The target was a phytochrome sensor protein from unclassified Burkholderiales, possibly a single domain of it: MSEPQWNESDVARYLRETPGFFDRHAELLAELKISDPQRGAAVSLMERQAQLLRERNKALEAKLANLIRIGHDNDRLLRNLIDWTRNLVALRNRETMAVDAAHELERIFSIPMAAIRTWSVGDADAAMATAVEAARGLHAPLCGAEIDLRRFGWLDERWAAAKSAALVPLRVADGADAFGLIVLGSPEPARFDAAMGTAVLALIGELTSAALRPDA

The starting design was an 89-residue minibinder: MTTLELLDTREYNSLILREYNLIKEDGDDIEEYHVVAIIIKLPDDDDDDDYKYKLIIFAKNKDGIMISRITKAKNEEEVYEKIKSVVDL

Predicted complex (target, then binder):
């Protein structure tokens, strides 16, 4: 009596009934070749799958490249925040702190024009009235090309060249009355675009507020 | 095991800057990070929130990988623990 030989029907049934077979024998998949060019539909299906995988790989590579670029821009921005904060904690002259901090914003963040003003809440000088009113209405930084900087009489003549601006309120806590305002300006209309995200400006506002807040 | 070594601390008003060396040992792997923590002292407020600090923490290794976290802490012990755990998943 000869030993039984497997026929293709038995092998096919076994493989169909054993869904984990190739998980346990993954090395066999690497050795198997699908070489039936006479089955155009099978080859077409494999070409379709390969095309889909290549398209998916291209999309993933594009997404990765964009994430890497965003990561590099974030690294530069975070380093600028760290450097600027180091300078803030090194400035020990409270009377010039606002002017010095604004100068460092210009230098470190490459901002063409920056100014910072503070006031006593509820007792602001009349010269600050428009800044107080502008800051009171802001709960987050505001960017735009249409911000009217002429209402800030304490800005010098170089600000006439500004084509975009940002306003950042200074507060000791969310909901508190503003005790100051940061004004940023650029001759480039796109630098402080109204549609841009303001998360970094908000951080700059929080750090500036912590450095300049009135005594607790 | 994570080891956090304070390298420098500076403070002005409500703003504190601390720098650390952080060494994380995970099995046979040893990772070293330079950590910068920007710490904002929050005002004393008897509202329903007892957080005393806001933290912006940056950690960078020699390969240029940067991790950042923004969080809050109730006391100095929690500040230390938040900074020590900045590279944890």
């Amino acid at each position: 009596m000869s030993e039984p030989q497997w026929n293709e029907s038995d092998v096919a049934r076994y493989l169909r009934e054993t869904p984990g077979f190739f998980d346990r024998h993954a090395e066999l998949l690497a050795e198997l070749k699908i070489s039936d060019p006479q089955r155009g539909a099978a080859v077409s299906l494999m070409e379709r799958q390969a095309q889909l995988l290549r398209e998916r790989n291209k999309a993933l590579e594009a997404k990765l490249a964009n994430l890497i670029r965003i990561g590099h821009d974030n690294d530069r921005l975070l380093r600028n925040l760290i450097d600027w904060t180091r300078n803030l904690v090194a400035l020990r002259n409270r009377e010039t702190m606002a002017v010095d901090a604004a100068h460092e914003l210009e230098r470190i963040f490459s901002i063409p024009m920056a100014a910072i003003r503070t006031w006593s809440v509820g007792d602001a000088d009349a010269a600050m009235a428009t800044a107080v009113e502008a800051a009171r209405g802001l709960h987050a930084p505001l960017c735009g090309a249409e911000i009217d900087l002429r209402r800030f009489g304490w800005l010098d003549e170089r600000w006439a060249a500004a084509k975009s601006a940002a306003l950042v309120p200074l507060r000791v806590a969310d909901g508190a009355d503003a005790f100051g305002l940061i004004v940023l300006g650029s001759p480039e209309p796109a630098r402080f675009d109204a549609a841009m995200g303001t998360a970094v400006l908000a951080l700059i506002g929080e750090l500036t507020s912590a450095a300049l807040r009135p005594d607790a | 095991m994570t080891t956090l070594e304070l390298l420098d601390t500076r403070e002005y008003n409500s703003l504190i800057l601390r720098e650390y060396n952080l060494i994380k040992e995970d099995g046979d792997d040893i990772e070293e990070y330079h950590v910068v923590a920007i710490i904002i002292k929050l005002p004393d407020d008897d509202d329903d929130d007892d957080y005393k600090y806001k933290l912006i923490i940056f950690a960078k290794n020699k390969d240029g990988i940067m991790i950042s976290r923004i969080t809050k802490a109730k006391n100095e012990e929690e500040v230390y623990e938040k900074i020590k755990s900045v590279v944890d998943l």

The site lay mainly on the target's helices. Leu78, Ile82, Thr85, Leu88, Val89, Leu203, Leu207, Ala210 and Ala211 formed a largely nonpolar surface, accompanied by the charged Arg79, Arg86 and Glu206, with Arg94, Arg213 and Asp215 in nearby loops. The binder laid its strands across this surface, and its loop at Asn13 and Ser14 met the target around Ala210 to Arg213. All structures and binding outcomes here were predicted by computer, and none was measured.

Each candidate was built on and compared with the working design, the best so far. In terms of predicted binding, I40F was a large step backward. In the binder's third strand, Phe40 touched the same target residues as Ile40: Glu206, Leu207 and Ala210. The contacts did not explain the loss, though a rigid ring may have fitted less well against the helix.

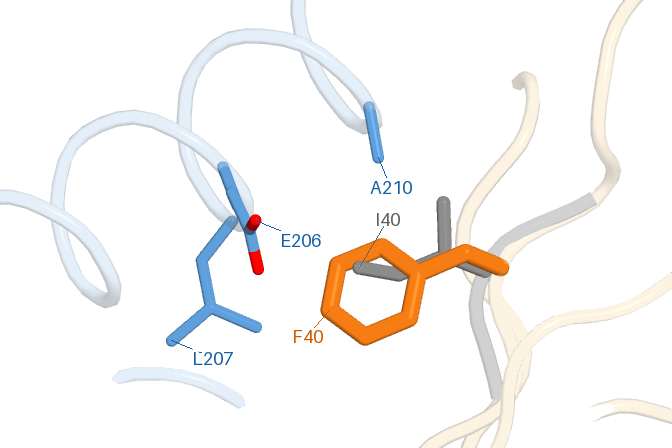
I40F beside target Glu206, Leu207 and Ala210, with the old side chain gray, the new one orange and target residues blue. Each close-up shows one of several predicted models, with close polar atoms joined by dashes; the text counts only contacts that most of the models share.

N13G was predicted to bind far more loosely. The binder's Asn13 had rested on Ala211 and hydrogen-bonded to the target backbone at Ala211 and Arg213. Glycine only grazed Ala210, and neighboring Ser14 stopped packing against Arg213. Removing the side chain probably cost the loop an anchor and made it more flexible.

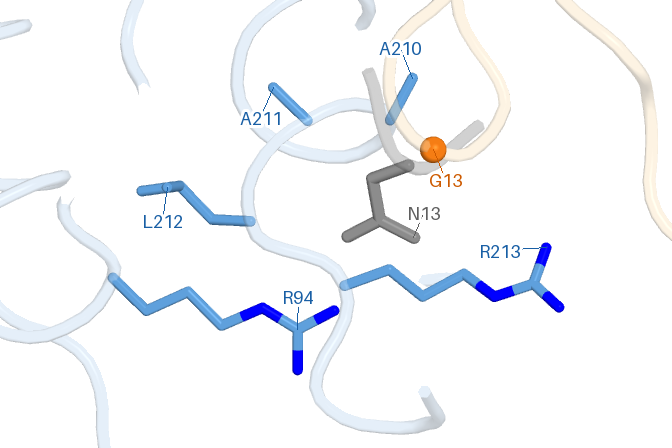
N13G with target Ala210, Ala211 and Arg213.

With N13D+S14D+L15W, predicted binding fell sharply. The binder could not be placed reliably, so its new contacts were unknown. The substitutions put adjacent negative charges in the loop and a bulky ring where Leu15, in the second strand, had met the target's Leu88, Val89 and Ala210. None could be blamed individually.

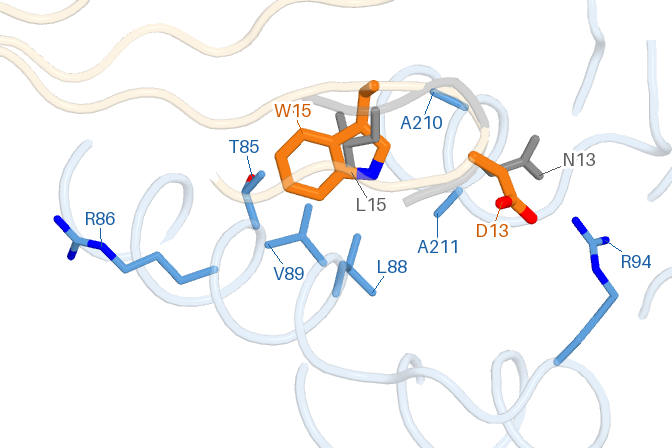
L15W and N13D, overlaid on the earlier design's pose, near target Leu88, Val89, Arg94 and Ala211.

Once N13E was made, the binder was expected to grip more loosely. Glu13 kept contact with Ala211 and formed a salt bridge with the target's Arg94, but it lost asparagine's hydrogen bonds to the backbone and sat near the negative Asp215. The new charge pair apparently did not cover those costs.

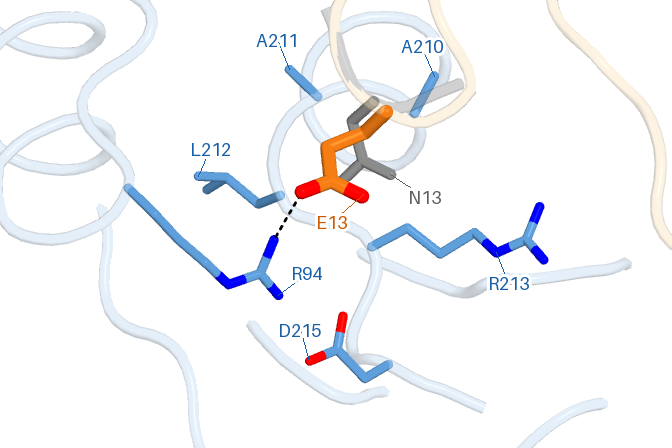
N13E with target Arg94, Ala211, Arg213 and Asp215.

Carrying R10W+Y12S+S14E, the binder was predicted to underperform the working design. In the first strand, Trp10 touched the target's Val89 as arginine had, while Ser12 kept Val89 but lost tyrosine's contacts with Met97 and Ala211. Glu14 retained the backbone hydrogen bond to Ala210 but not serine's bond to Arg213. The binder's Ile40 and Lys41 also lost contacts, leaving several possible causes.

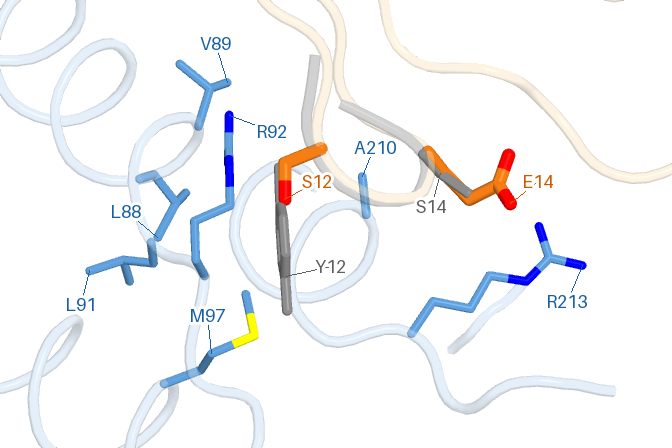
Y12S and S14E near target Val89, Met97, Ala210 and Arg213.

For the E19A candidate, computed binding strength shrank. Glu19, in the binder's second strand, had formed a salt bridge with the target's Arg86. Alanine made no lasting contact, and nearby Leu17 lost touch with Val89, suggesting that the charge pair helped hold this strand in place.

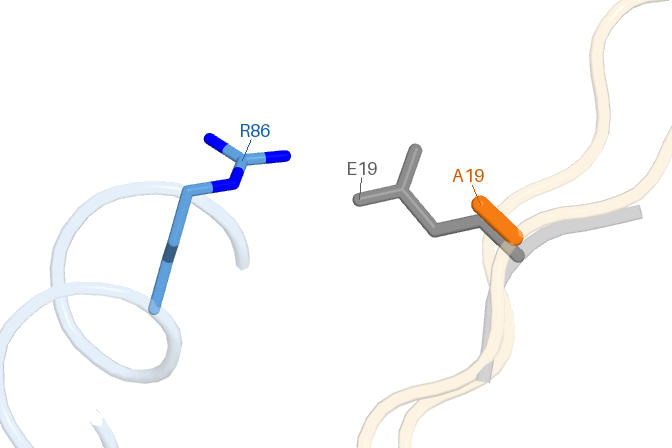
E19A opposite target Arg86.

I38R+K54N was a major setback for predicted binding and yielded no trustworthy placement. The binder's Ile38, in the third strand, had rested on the target's Thr85, and Lys54, in the fourth, had paired with Glu206. Putting a charge into nonpolar surroundings and removing a salt bridge were both plausible costs.

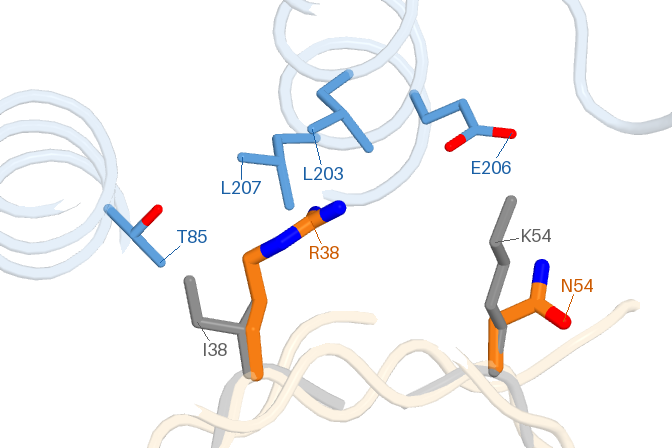
I38R and K54N, overlaid on the earlier design's pose, with target Thr85, Leu203, Glu206 and Leu207.

Y12V+S14D was predicted to be a tighter binder and became the working design. Val12 gave up the target's Met97 but kept Val89 and Ala211. Asp14 preserved the backbone bond to Ala210 and replaced serine's hydrogen bond to Arg213 with a salt bridge. The binder's Leu15 also reached Ala211, although Asn13 and Lys41 lost hydrogen bonds to Arg213. Better charge pairing might explain the gain, but neither substitution was tested alone.

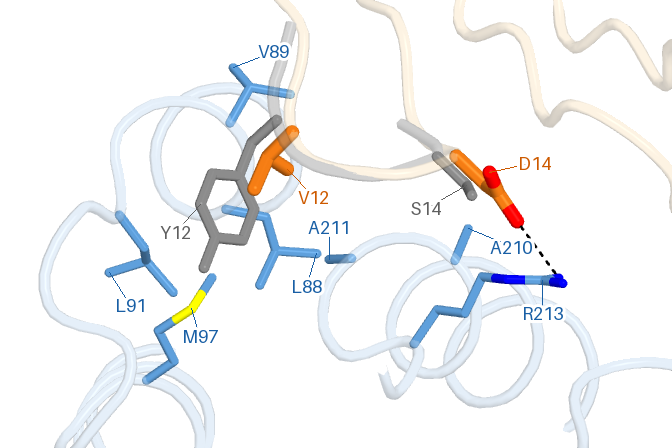
Y12V and S14D with target Val89, Ala210, Ala211 and Arg213.

When V12M was added, predicted binding stayed about the same, so valine remained. The longer methionine reached the target's Met97 as well as Val89 and Ala211. That extra reach seemed to matter little.

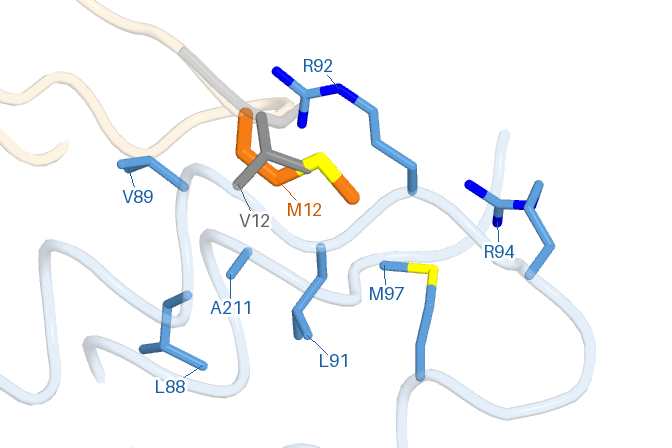
V12M with target Val89, Met97 and Ala211.

After E19R+I38L, the modelled grip was far looser. The binder's Arg19 faced the target's Arg86, turning an attraction into a likely repulsion. Leu38 kept Thr85 and additionally touched Leu207. The charge reversal was the more obvious suspect, although this pair alone could not establish that.

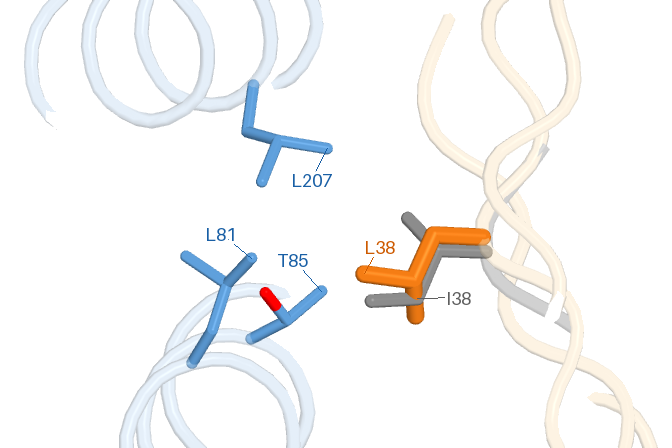
I38L with target Leu81, Thr85 and Leu207.

With E19Y+I56V included, the binder was expected to trail the working design. Tyr19 hydrogen-bonded to the target's Arg86 but offered no opposite charge. In the fourth strand, Val56 still touched Leu203 with a smaller side chain than isoleucine. Either the lost salt bridge or thinner packing could have contributed.

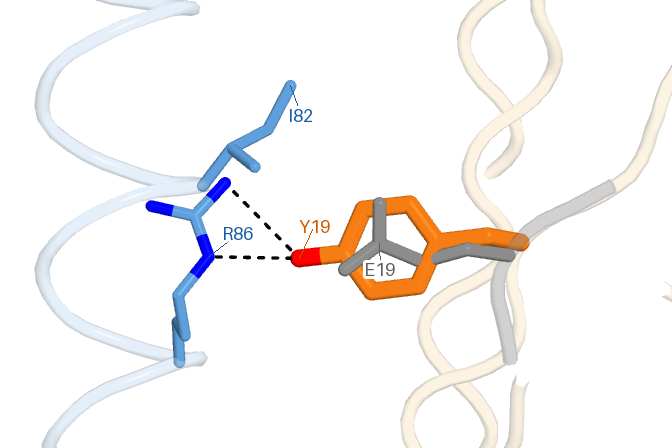
E19Y with target Ile82 and Arg86.

For E19D, computed binding strength held roughly level, and glutamate stayed. The shorter aspartate still formed the salt bridge with the target's Arg86. Taken with the other substitutions here, this suggested that negative charge mattered more than exact length.

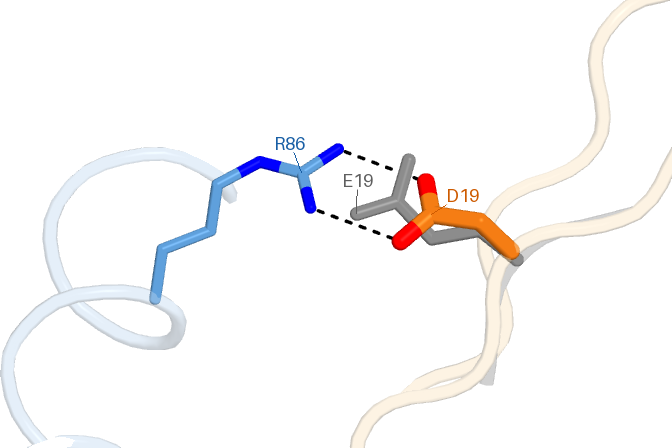
E19D opposite target Arg86.

P43F+M66V was neither a clear gain nor a clear loss in predicted binding and was not kept. The binder's loop residue Pro43 had rested on the target's Ala173, whereas phenylalanine only brushed Val172. In the fifth strand, Val66 lost methionine's contact with Leu78. Both original contacts therefore appeared dispensable.

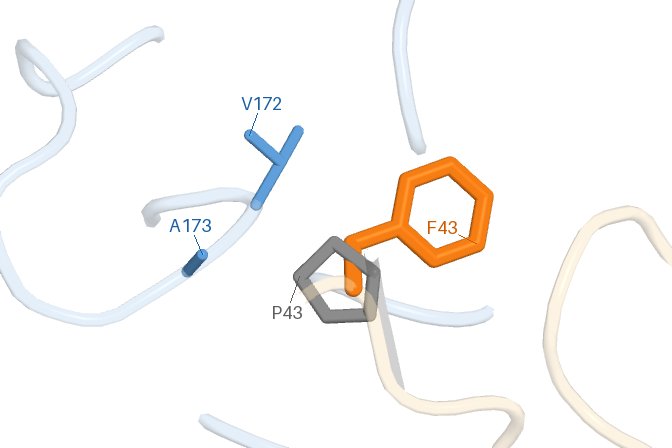
P43F near target Val172 and Ala173.

I38L alone was predicted to bind more tightly and joined the working design. Leucine is branched farther from the backbone than isoleucine, and it reached the target's Leu207 while keeping Thr85. Bridging the helices apparently outweighed the binder's loss of contact between Leu15 and Thr85. The result also pointed to E19R as the cause of the earlier pair's decline.

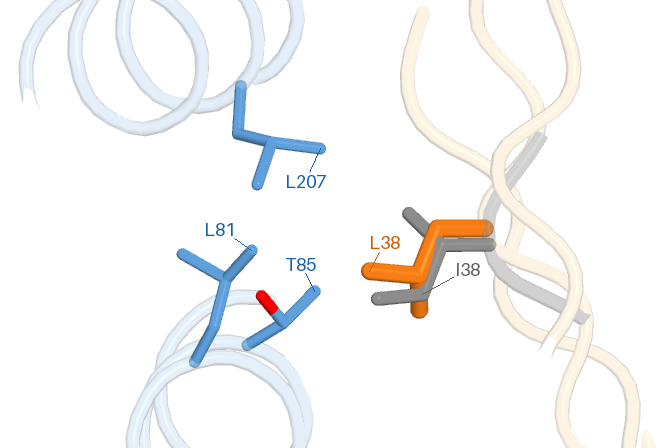
I38L with target Leu81, Thr85 and Leu207.

On making N13F+D14E+V36Y, predicted binding dropped steeply. Asn13, which by then hydrogen-bonded to the target's Arg94 and the Ala211 backbone, gave way to a ring lying against Arg94, Met97, Ala211 and Arg213. Glu14 kept aspartate's interactions, and Tyr36, in the third strand, touched Arg86 as well as Ile82. The binder's Leu15 lost Leu88 but gained Leu207, and Leu17 lost Thr85. Missing hydrogen bonds or crowding might have outweighed the broader packing, but the substitutions were not separated.

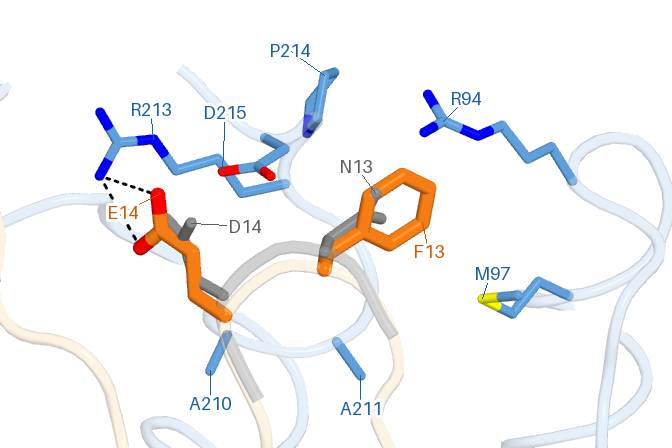
N13F and D14E with target Arg94, Met97, Ala211 and Arg213.

Once N13K+L38M+K60E was introduced, the binder was predicted to grip more tightly, and all three substitutions were kept. Lys13 formed a salt bridge with the target's Asp215 and a hydrogen bond to the Arg213 backbone, despite lying near the positive Arg94. The flexible Met38 added Leu81 and Ile82 to its contacts with Thr85 and Leu207. In the fourth strand, where Lys60 had no stable partner, Glu60 paired with Arg79, which also bonded to the backbone of the binder's Gly64. Each substitution offered a plausible benefit, but their shares were unknown.

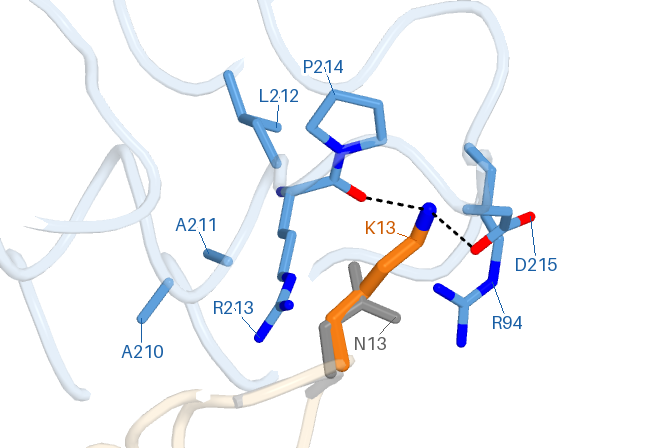
N13K with target Arg94, Ala211, Arg213 and Asp215.

This was the best design overall, with a confidently modelled interface and far better predicted binding than the start. It carried Y12V+N13K+S14D+I38M+K60E: MTTLELLDTREVKDLILREYNLIKEDGDDIEEYHVVAMIIKLPDDDDDDDYKYKLIIFAENKDGIMISRITKAKNEEEVYEKIKSVVDL

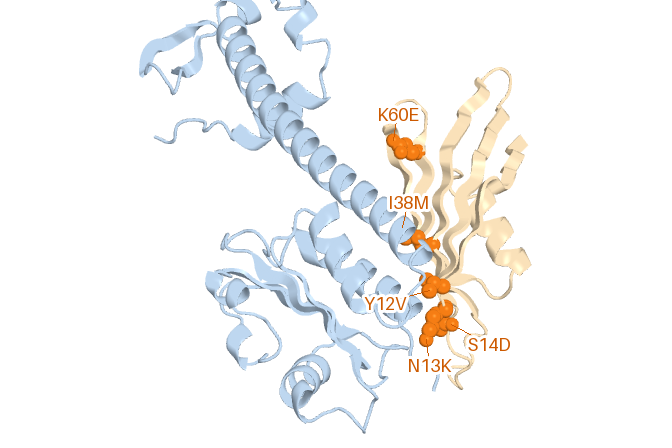
The final complex, with the target pale blue, the binder pale orange and side chains that differ from the start as orange spheres.

For this target, the predictions favored nonpolar strands over the helices, bordered by matched charges. Binder position 38 did well with leucine or, in combination, methionine, reaching from the target's Thr85 to Leu207. Position 40 preferred isoleucine to phenylalanine, and position 12 accepted valine or methionine. The binder's Leu15, Leu17, Val36, Ile56 and Phe58 completed the packing, though none was varied alone.

Around that surface, the predictions favored either acid at binder position 19, facing the target's Arg86. The best design also paired its Asp14 with Arg213, Lys54 with Glu206 and Glu60 with Arg79, although these pairs were never tested singly. Position 13 appeared to need a side chain that could donate a hydrogen bond to the target backbone, as asparagine and lysine did. The substitutions to avoid were glycine or glutamate at 13, phenylalanine at 40 and loss or reversal of the charge at 19. Arginine at 38 and large rings at 13, 15 or 36 also warranted caution, having appeared only in combinations with much weaker predicted binding.